# Editing a nanobody against a Sphingopyxis reductase domain

The target was a reductase C-terminal domain-containing protein from Sphingopyxis, and the sequence used may represent just one domain. The site lay across several of its strands and the neighboring loops and short helical segments.

Target sequence: MLNGANANARTAMAGISSGANELSLRGDPATGAFSVFCFRDRRLLAVESVNRPQDQRAARKLILTQGLTPDQARDEDADLRAITAVRQECIGA

Starting nanobody: QVQLQESGGGLVQAGGSLRLSCAASGTLPKLNLMGWYRQAPGKERELVASIFNGGSTKYADSVKGRFTISRDNAKNTVYLQMNSLKPEDTAVYYCAVLQIDSLGGLKYYQYWGQGTQVTVSS

In silico complex, binder last:
Amino acid sequence: MLNGANANARTAMAGISSGANELSLRGDPATGAFSVFCFRDRRLLAVESVNRPQDQRAARKLILTQGLTPDQARDEDADLRAITAVRQECIGA
Amino acid sequence: QVQLQESGGGLVQAGGSLRLSCAASGTLPKLNLMGWYRQAPGKERELVASIFNGGSTKYADSVKGRFTISRDNAKNTVYLQMNSLKPEDTAVYYCAVLQIDSLGGLKYYQYWGQGTQVTVSS
């Protein structure tokens, strides 16, 4: 069983995580692909990702629209892009 | 470097309970995630439960309502209370720690315990 750093991981951040008081894990660190969704009082502040570009593609819109809950963030069956598409259409209409 | 020591595994009849413990040696950074994985013979290792140092938890669907993860941050120890055990819970259970370091770019470090056998007889 290997221990140590994963230096070649693709990493990305959206938002600023200072002030977060609730974290949700999406994905599985054992696979090397996961995101940490950072909330304050259930409002999404930031998304920090390792090898999950799909989470980052949705992250900015999710932060702007604030429709994502901590439960949805940790639920890998929830389609983050569908959530952003519905929220963006509602805002625009 | 972090070393992990699991304990609490064993043989139990279906419907029974076990409590696993895992103590981490050394200092853990501000952002860390402790958890339990399991691997049955011929199967891939799967996440059972995880808990951030701030208390947020995640569970596999197959264990929700039966297993509870908790941690004592002062002792850097994570616990898994396993109730209503079923034969399909039989596996080697591994403690894991994920450390996240954002200095100079996002990096992560993952450490694994040696594993503890849980066997649930019918």

Numbering runs sequentially along each chain, with no antibody scheme. All structures here were predicted, and every outcome was computed from them rather than measured. A script chose the edits, and each candidate was compared with the template, the best design up to that point. The starting nanobody had no reliably modelled binding position.

## L33Y+Y109K

L33Y+Y109K came out ahead of the start in the prediction and became the template. A defined complex appeared, with CDR1's Tyr33 lying against target Leu23 and Leu25 and hydrogen-bonding to the Leu23 backbone. Lys109 in CDR3 found no lasting partner. Tyrosine suits such an edge, offering both a ring and a hydroxyl, but neither edit was tested alone.

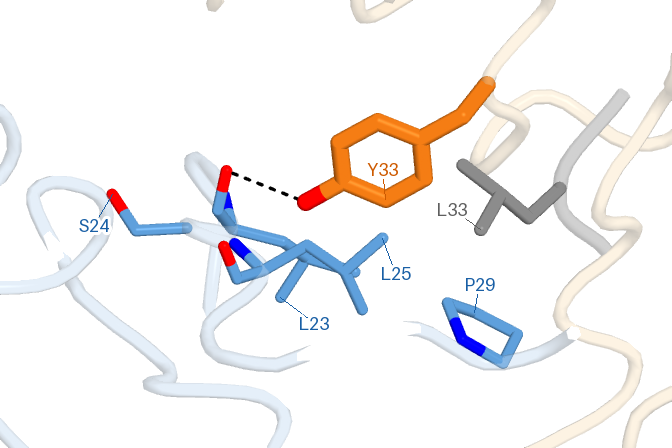
L33Y near target Leu23, Leu25 and Pro29, with the old side chain gray, the new one orange and target residues blue. The close-ups each come from a single predicted structure, whose polar contacts are dashed; only those that persist from model to model count as bonds in the text.

## S56W+G104R+Q110L

S56W+G104R+Q110L scored above the template and replaced it. In CDR2, Trp56 rested against target Arg74, where serine had made a hydrogen bond. Arg104 only grazed target Ser17 and Glu48, which the glycine backbone had bonded, and Leu110 kept glutamine's contact with target Pro29 without its bond to Ala30.

Binder Tyr33 moved from target Leu23 toward Pro29, while binder Phe52 gained target Ser24 and Leu25. Broader packing may have outweighed the lost hydrogen bonds.

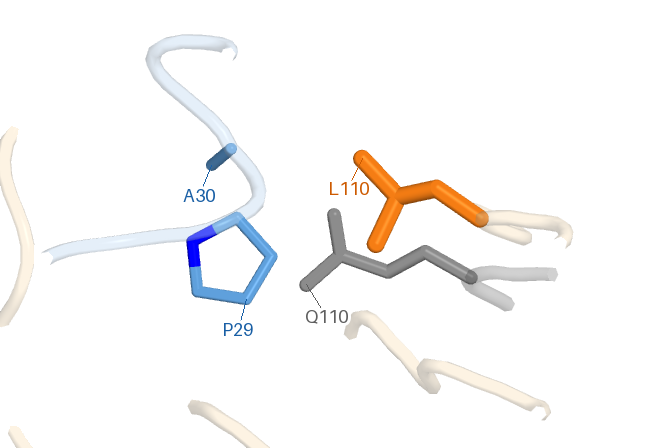
Q110L beside target Pro29 and Ala30.

## K58R+I100S+L110I

The prediction put K58R+I100S+L110I far behind. CDR2's Arg58 retained the salt bridge to target Glu76 and added bonds to the target backbone, Ile110 reached target Ala30 as well as Pro29, and Ser100 gave up only a faint touch on target Val36.

The likelier cost lay elsewhere in CDR3: Leu103 left target Val36 and Cys38, and Gly105 lost its backbone bond to target Glu48. Binder Tyr108 picked up both Val36 and Glu48, apparently without compensating.

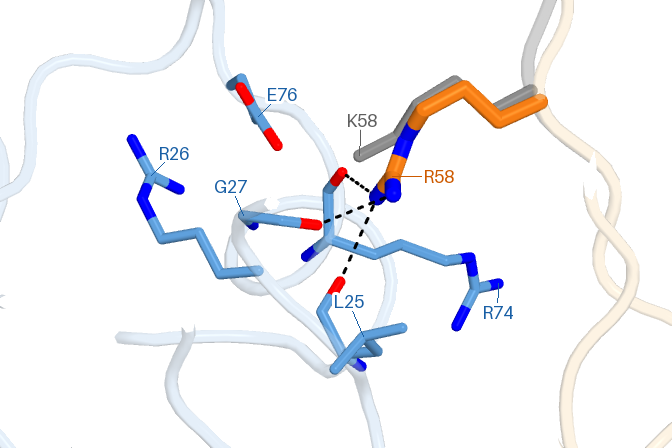
K58R among target Leu25, Gly27, Arg74 and Glu76.

## N53S+Y108I+L110A

N53S+Y108I+L110A scored far below the template, with no dependable placement on the target. Asn53 had only brushed target Leu23, but Tyr108 had covered target Phe34 and Val50 and hydrogen-bonded to Asn6, and Leu110 had met target Pro29. Shrinking these CDR3 side chains plausibly removed too much nonpolar surface.

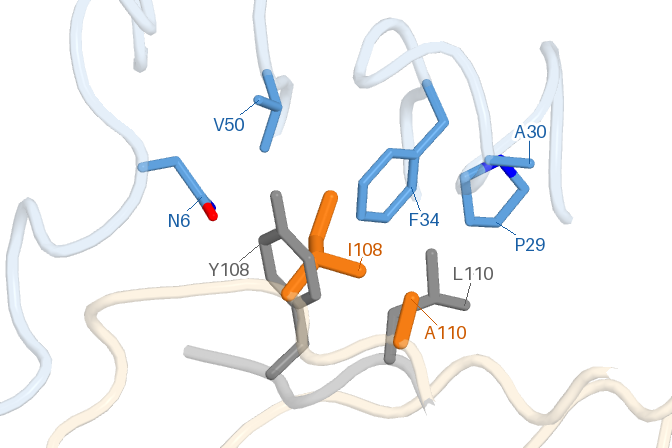
Y108I and L110A overlaid on the earlier pose, near target Asn6, Pro29, Phe34 and Val50.

## N53S+W56S+R104P

N53S+W56S+R104P was predicted to destabilize the complex greatly. Ser56 hydrogen-bonded to target Glu22 and Arg74 in place of tryptophan's packing, Ser53 lost touch, and Pro104 merely skimmed target Met13. The nanobody shifted, reversing the earlier gains of its Tyr33 and Phe52. The indole may have helped hold that arrangement, although proline could also have distorted CDR3.

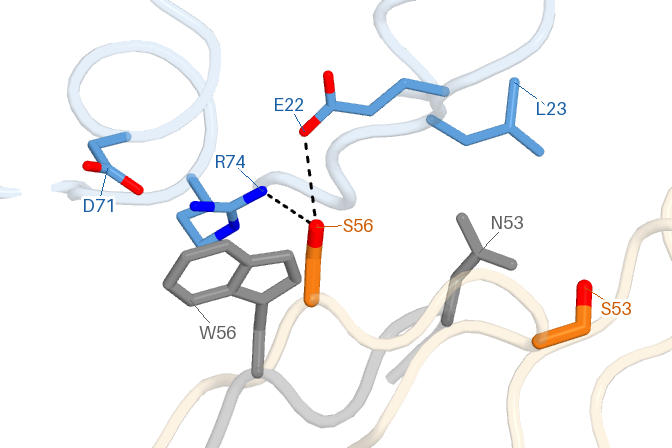
W56S and N53S near target Glu22, Leu23 and Arg74.

## P29A+L31V+N53Y

P29A+L31V+N53Y scored above the template and was carried forward. Val31 in CDR1 and Tyr53 in CDR2 both settled against target Leu23, where leucine had made no stable contact and asparagine only a marginal one. Binder position 29 stayed off the interface, and Leu110 slipped from target Pro29. Enclosing a hydrophobic target side chain from both loops was a reasonable explanation for the gain.

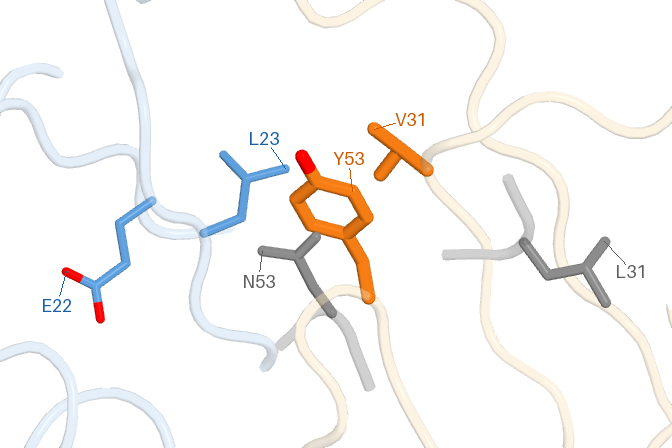
N53Y and L31V around target Glu22 and Leu23.

## F52Y+L98F+L103E+R104Q

F52Y+L98F+L103E+R104Q fell behind in the prediction. Phe98 added target Leu25 to leucine's contacts with Pro29 and Phe34, but Tyr52 exchanged its packing along target Leu23 to Leu25 for a backbone hydrogen bond. Glu103 and Gln104 held nothing steadily.

Leu103 had sat on target Leu23, Val36 and Cys38, a poor setting for a carboxylate. In the shifted complex, binder Ile100 and Leu106 covered part of that patch, perhaps limiting the damage.

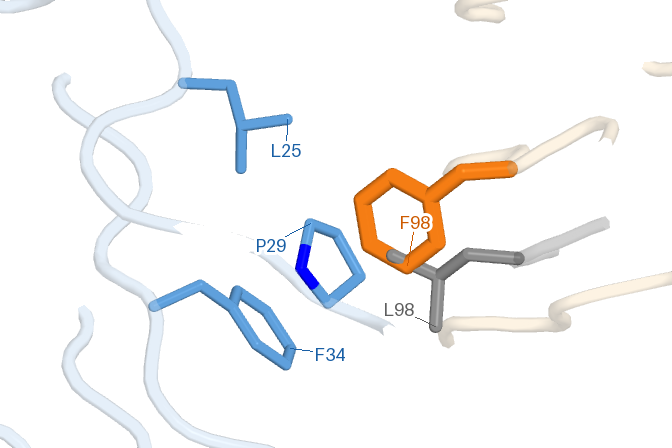
L98F against target Leu25, Pro29 and Phe34.

## V31Y+W56Q+L106H

V31Y+W56Q+L106H came out far behind in the prediction. Tyr31 still met target Leu23, and Gln56 still met target Arg74. Leu106, however, had nestled against target Phe34, Glu48 and Val50, with its backbone bonded to Glu48, whereas His106 lay by target Ala12 and Met13. The nanobody moved and its Leu103 lost much of its hold, suggesting that the more polar imidazole fitted leucine's place badly.

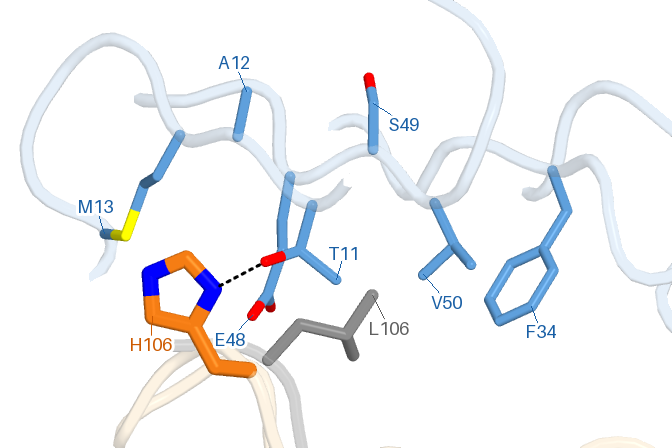
L106H with target Ala12, Met13, Phe34, Glu48 and Val50.

## Y53F+G105S+L106R+K109P

With Y53F+G105S+L106R+K109P, the candidate scored far below the template and could not be placed with confidence. Previously Tyr53 had met target Leu23, Gly105 had bonded to target Glu48, and Lys109 had touched target Gly4. Putting a charge into Leu106's largely hydrophobic seat was one likely problem; restricting the backbone at 105 and 109 was another.

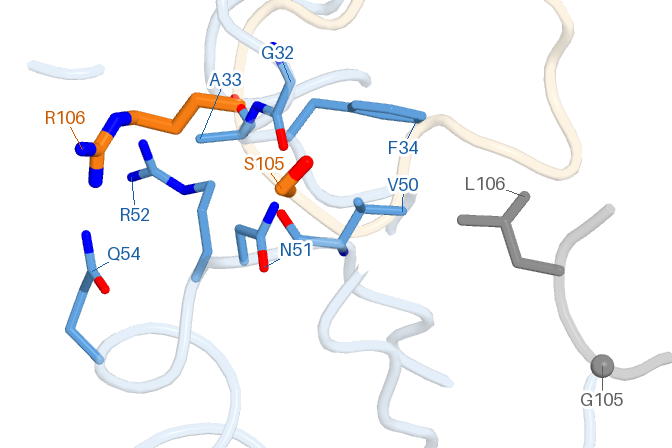
L106R and G105S superimposed on the earlier pose, near target Phe34, Val50 and Arg52.

## Y33L+D101F

Y33L+D101F scored about level with the template, which was retained. Leu33 kept target Pro29 but not Leu25, and CDR3's Phe101 was as unengaged as the aspartate had been. Binder Leu106 also lost target Val50. By this stage, the tyrosine at 33 appeared dispensable.

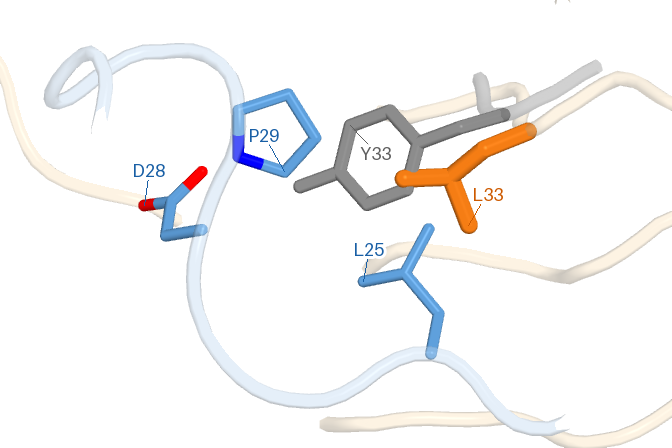
Y33L beside target Leu25, Asp28 and Pro29.

## F52Y+R104Q+L110N

A large destabilization was predicted for F52Y+R104Q+L110N. Tyr52 abandoned the target's Leu23 to Leu25 strand for Arg74, Gln104 remained peripheral, and Asn110 lost the backbone bond Leu110 had made to target Gly4. Binder Tyr53 and Leu103 let go of target Leu23 and Val36, respectively. Tyrosine at 52 had again failed to reproduce phenylalanine's packing, hinting that the hydroxyl was unwelcome, though R104Q accompanied it both times.

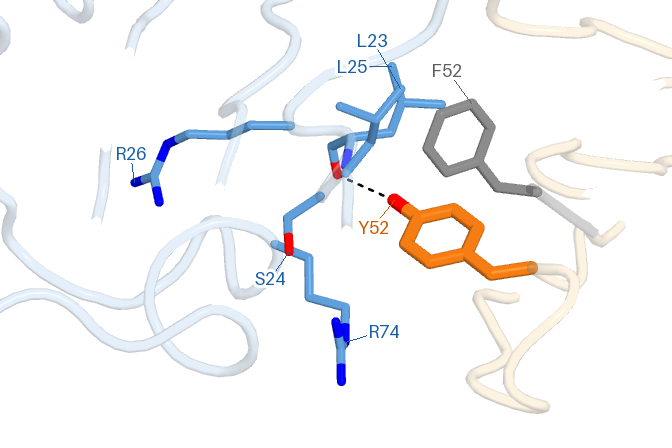
F52Y with target Leu23, Ser24, Leu25 and Arg74.

## L98R+L103M+L106V

L98R+L103M+L106V landed far behind in the prediction, yielding no trustworthy complex. These CDR3 leucines had together covered the target's hydrophobic face, from Pro29 and Phe34 to Val36, Cys38 and Val50. A charged Arg98 looked the harshest mismatch, but the flexible methionine and shorter valine may also have fitted poorly.

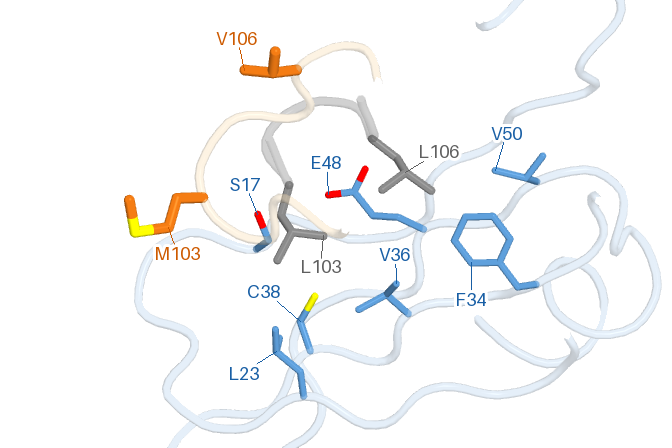
L106V and L103M laid onto the earlier pose, near target Leu23, Phe34, Val36, Glu48 and Val50.

## L103N+R104D+L106Y

L103N+R104D+L106Y also scored far below the template. Asn103 and Asp104 made no lasting contacts, while Tyr106 left target Phe34 and Val50 for Met13, staying against Glu48. The nanobody shifted and its Gly105 lost the bond to target Glu48. Asparagine probably could not replace leucine's hydrophobic cover, and the ring at 106 may have been too bulky.

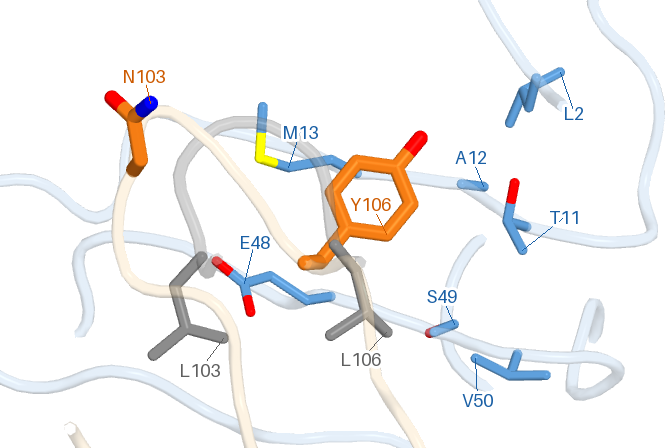
L106Y and L103N near target Met13, Glu48 and Val50.

## Y33F+L98Y+L110F

The prediction placed Y33F+L98Y+L110F far behind, without a credible binding position. The replaced residues had contacted target Leu25, Pro29, Phe34 and Gly4. Larger rings at 98 and 110 might have crowded this region, but the contacts could not establish the cause.

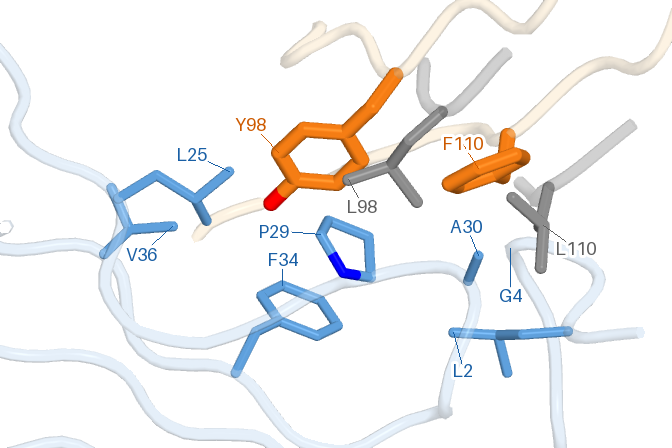
L110F and L98Y with target Gly4, Leu25, Pro29 and Phe34.

## V31I+Y53F+G105P+L106H

V31I+Y53F+G105P+L106H was predicted to destabilize the complex severely. Ile31 and Phe53 both lost target Leu23 as the nanobody moved. Pro105, lacking an amide hydrogen, could touch target Glu48 but not donate glycine's bond. His106 kept the backbone bond to Glu48 without leucine's packing, and binder Leu103 came off its patch. Disruption of CDR3 could therefore have masked the effect of the milder edits at 31 and 53.

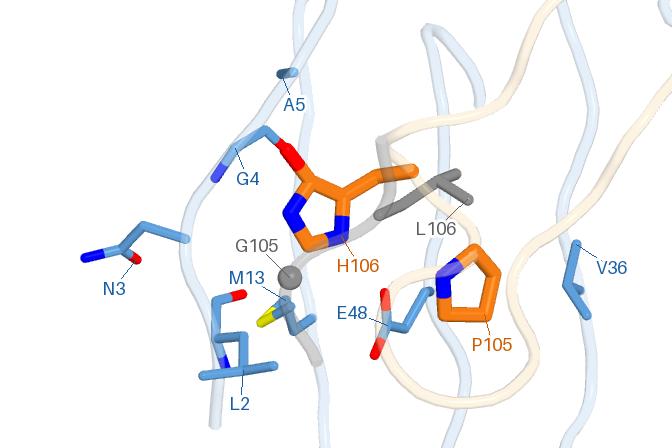
L106H and G105P near target Met13, Val36 and Glu48.

## Y33L+Q99N+D101F+L106I

Y33L+Q99N+D101F+L106I came out ahead in the prediction and became the template. Ile106 preserved leucine's contacts with target Phe34, Glu48 and Val50, including the backbone bond, and added Thr11. Leu33 covered target Leu25 and Pro29 as tyrosine had, positions 99 and 101 stayed unengaged, and binder Leu103 lost target Cys38.

Since Y33L+D101F alone had changed little, a better fit of the branched isoleucine was the natural inference, although an indirect effect of Q99N remained possible.

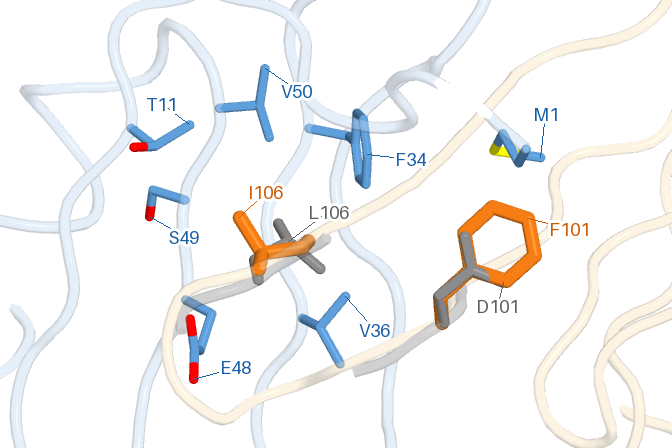
L106I and D101F with target Thr11, Phe34, Glu48 and Val50.

## The final design and the target's preferences

That last candidate was the best overall, scoring far above the start with a confidently predicted interface. It carried P29A+L31V+N53Y+S56W+Q99N+D101F+G104R+L106I+Y109K+Q110L, with position 33 back at leucine.

Final nanobody: QVQLQESGGGLVQAGGSLRLSCAASGTLAKVNLMGWYRQAPGKERELVASIFYGGWTKYADSVKGRFTISRDNAKNTVYLQMNSLKPEDTAVYYCAVLNIFSLRGIKYKLYWGQGTQVTVSS

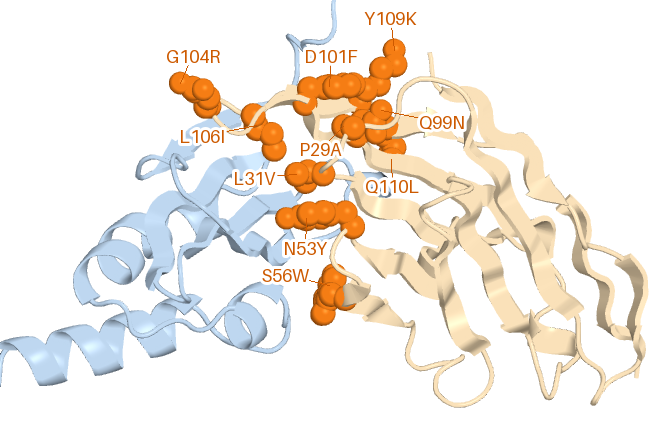
The whole final complex, with the target pale blue, the binder pale orange and side chains that differ from the start as orange spheres.

The predictions favored hydrophobic cover of the target's strands. In CDR3, that meant Leu98 on target Pro29 and Phe34, Leu103 on target Leu23 and Val36, and Ile106 and Tyr108 on target Phe34 and Val50. The binder backbone from 104 to 106 hydrogen-bonded to target Glu48, with glycine preferred at 105.

Binder Val31, Phe52 and Tyr53 gathered around target Leu23, while leucine or tyrosine served at 33. Trp56 lay against target Arg74, Lys58 paired with target Glu76, and framework Tyr37 and Trp112 met target Ala30.

The models argued against polar or charged replacements at 98, 103 and 106, rings at 106, proline at 104 or 105, and tyrosine at 52, though all were tested alongside other edits. Above all, they favored keeping CDR3's aliphatic side chains seated and its backbone bonded to target Glu48.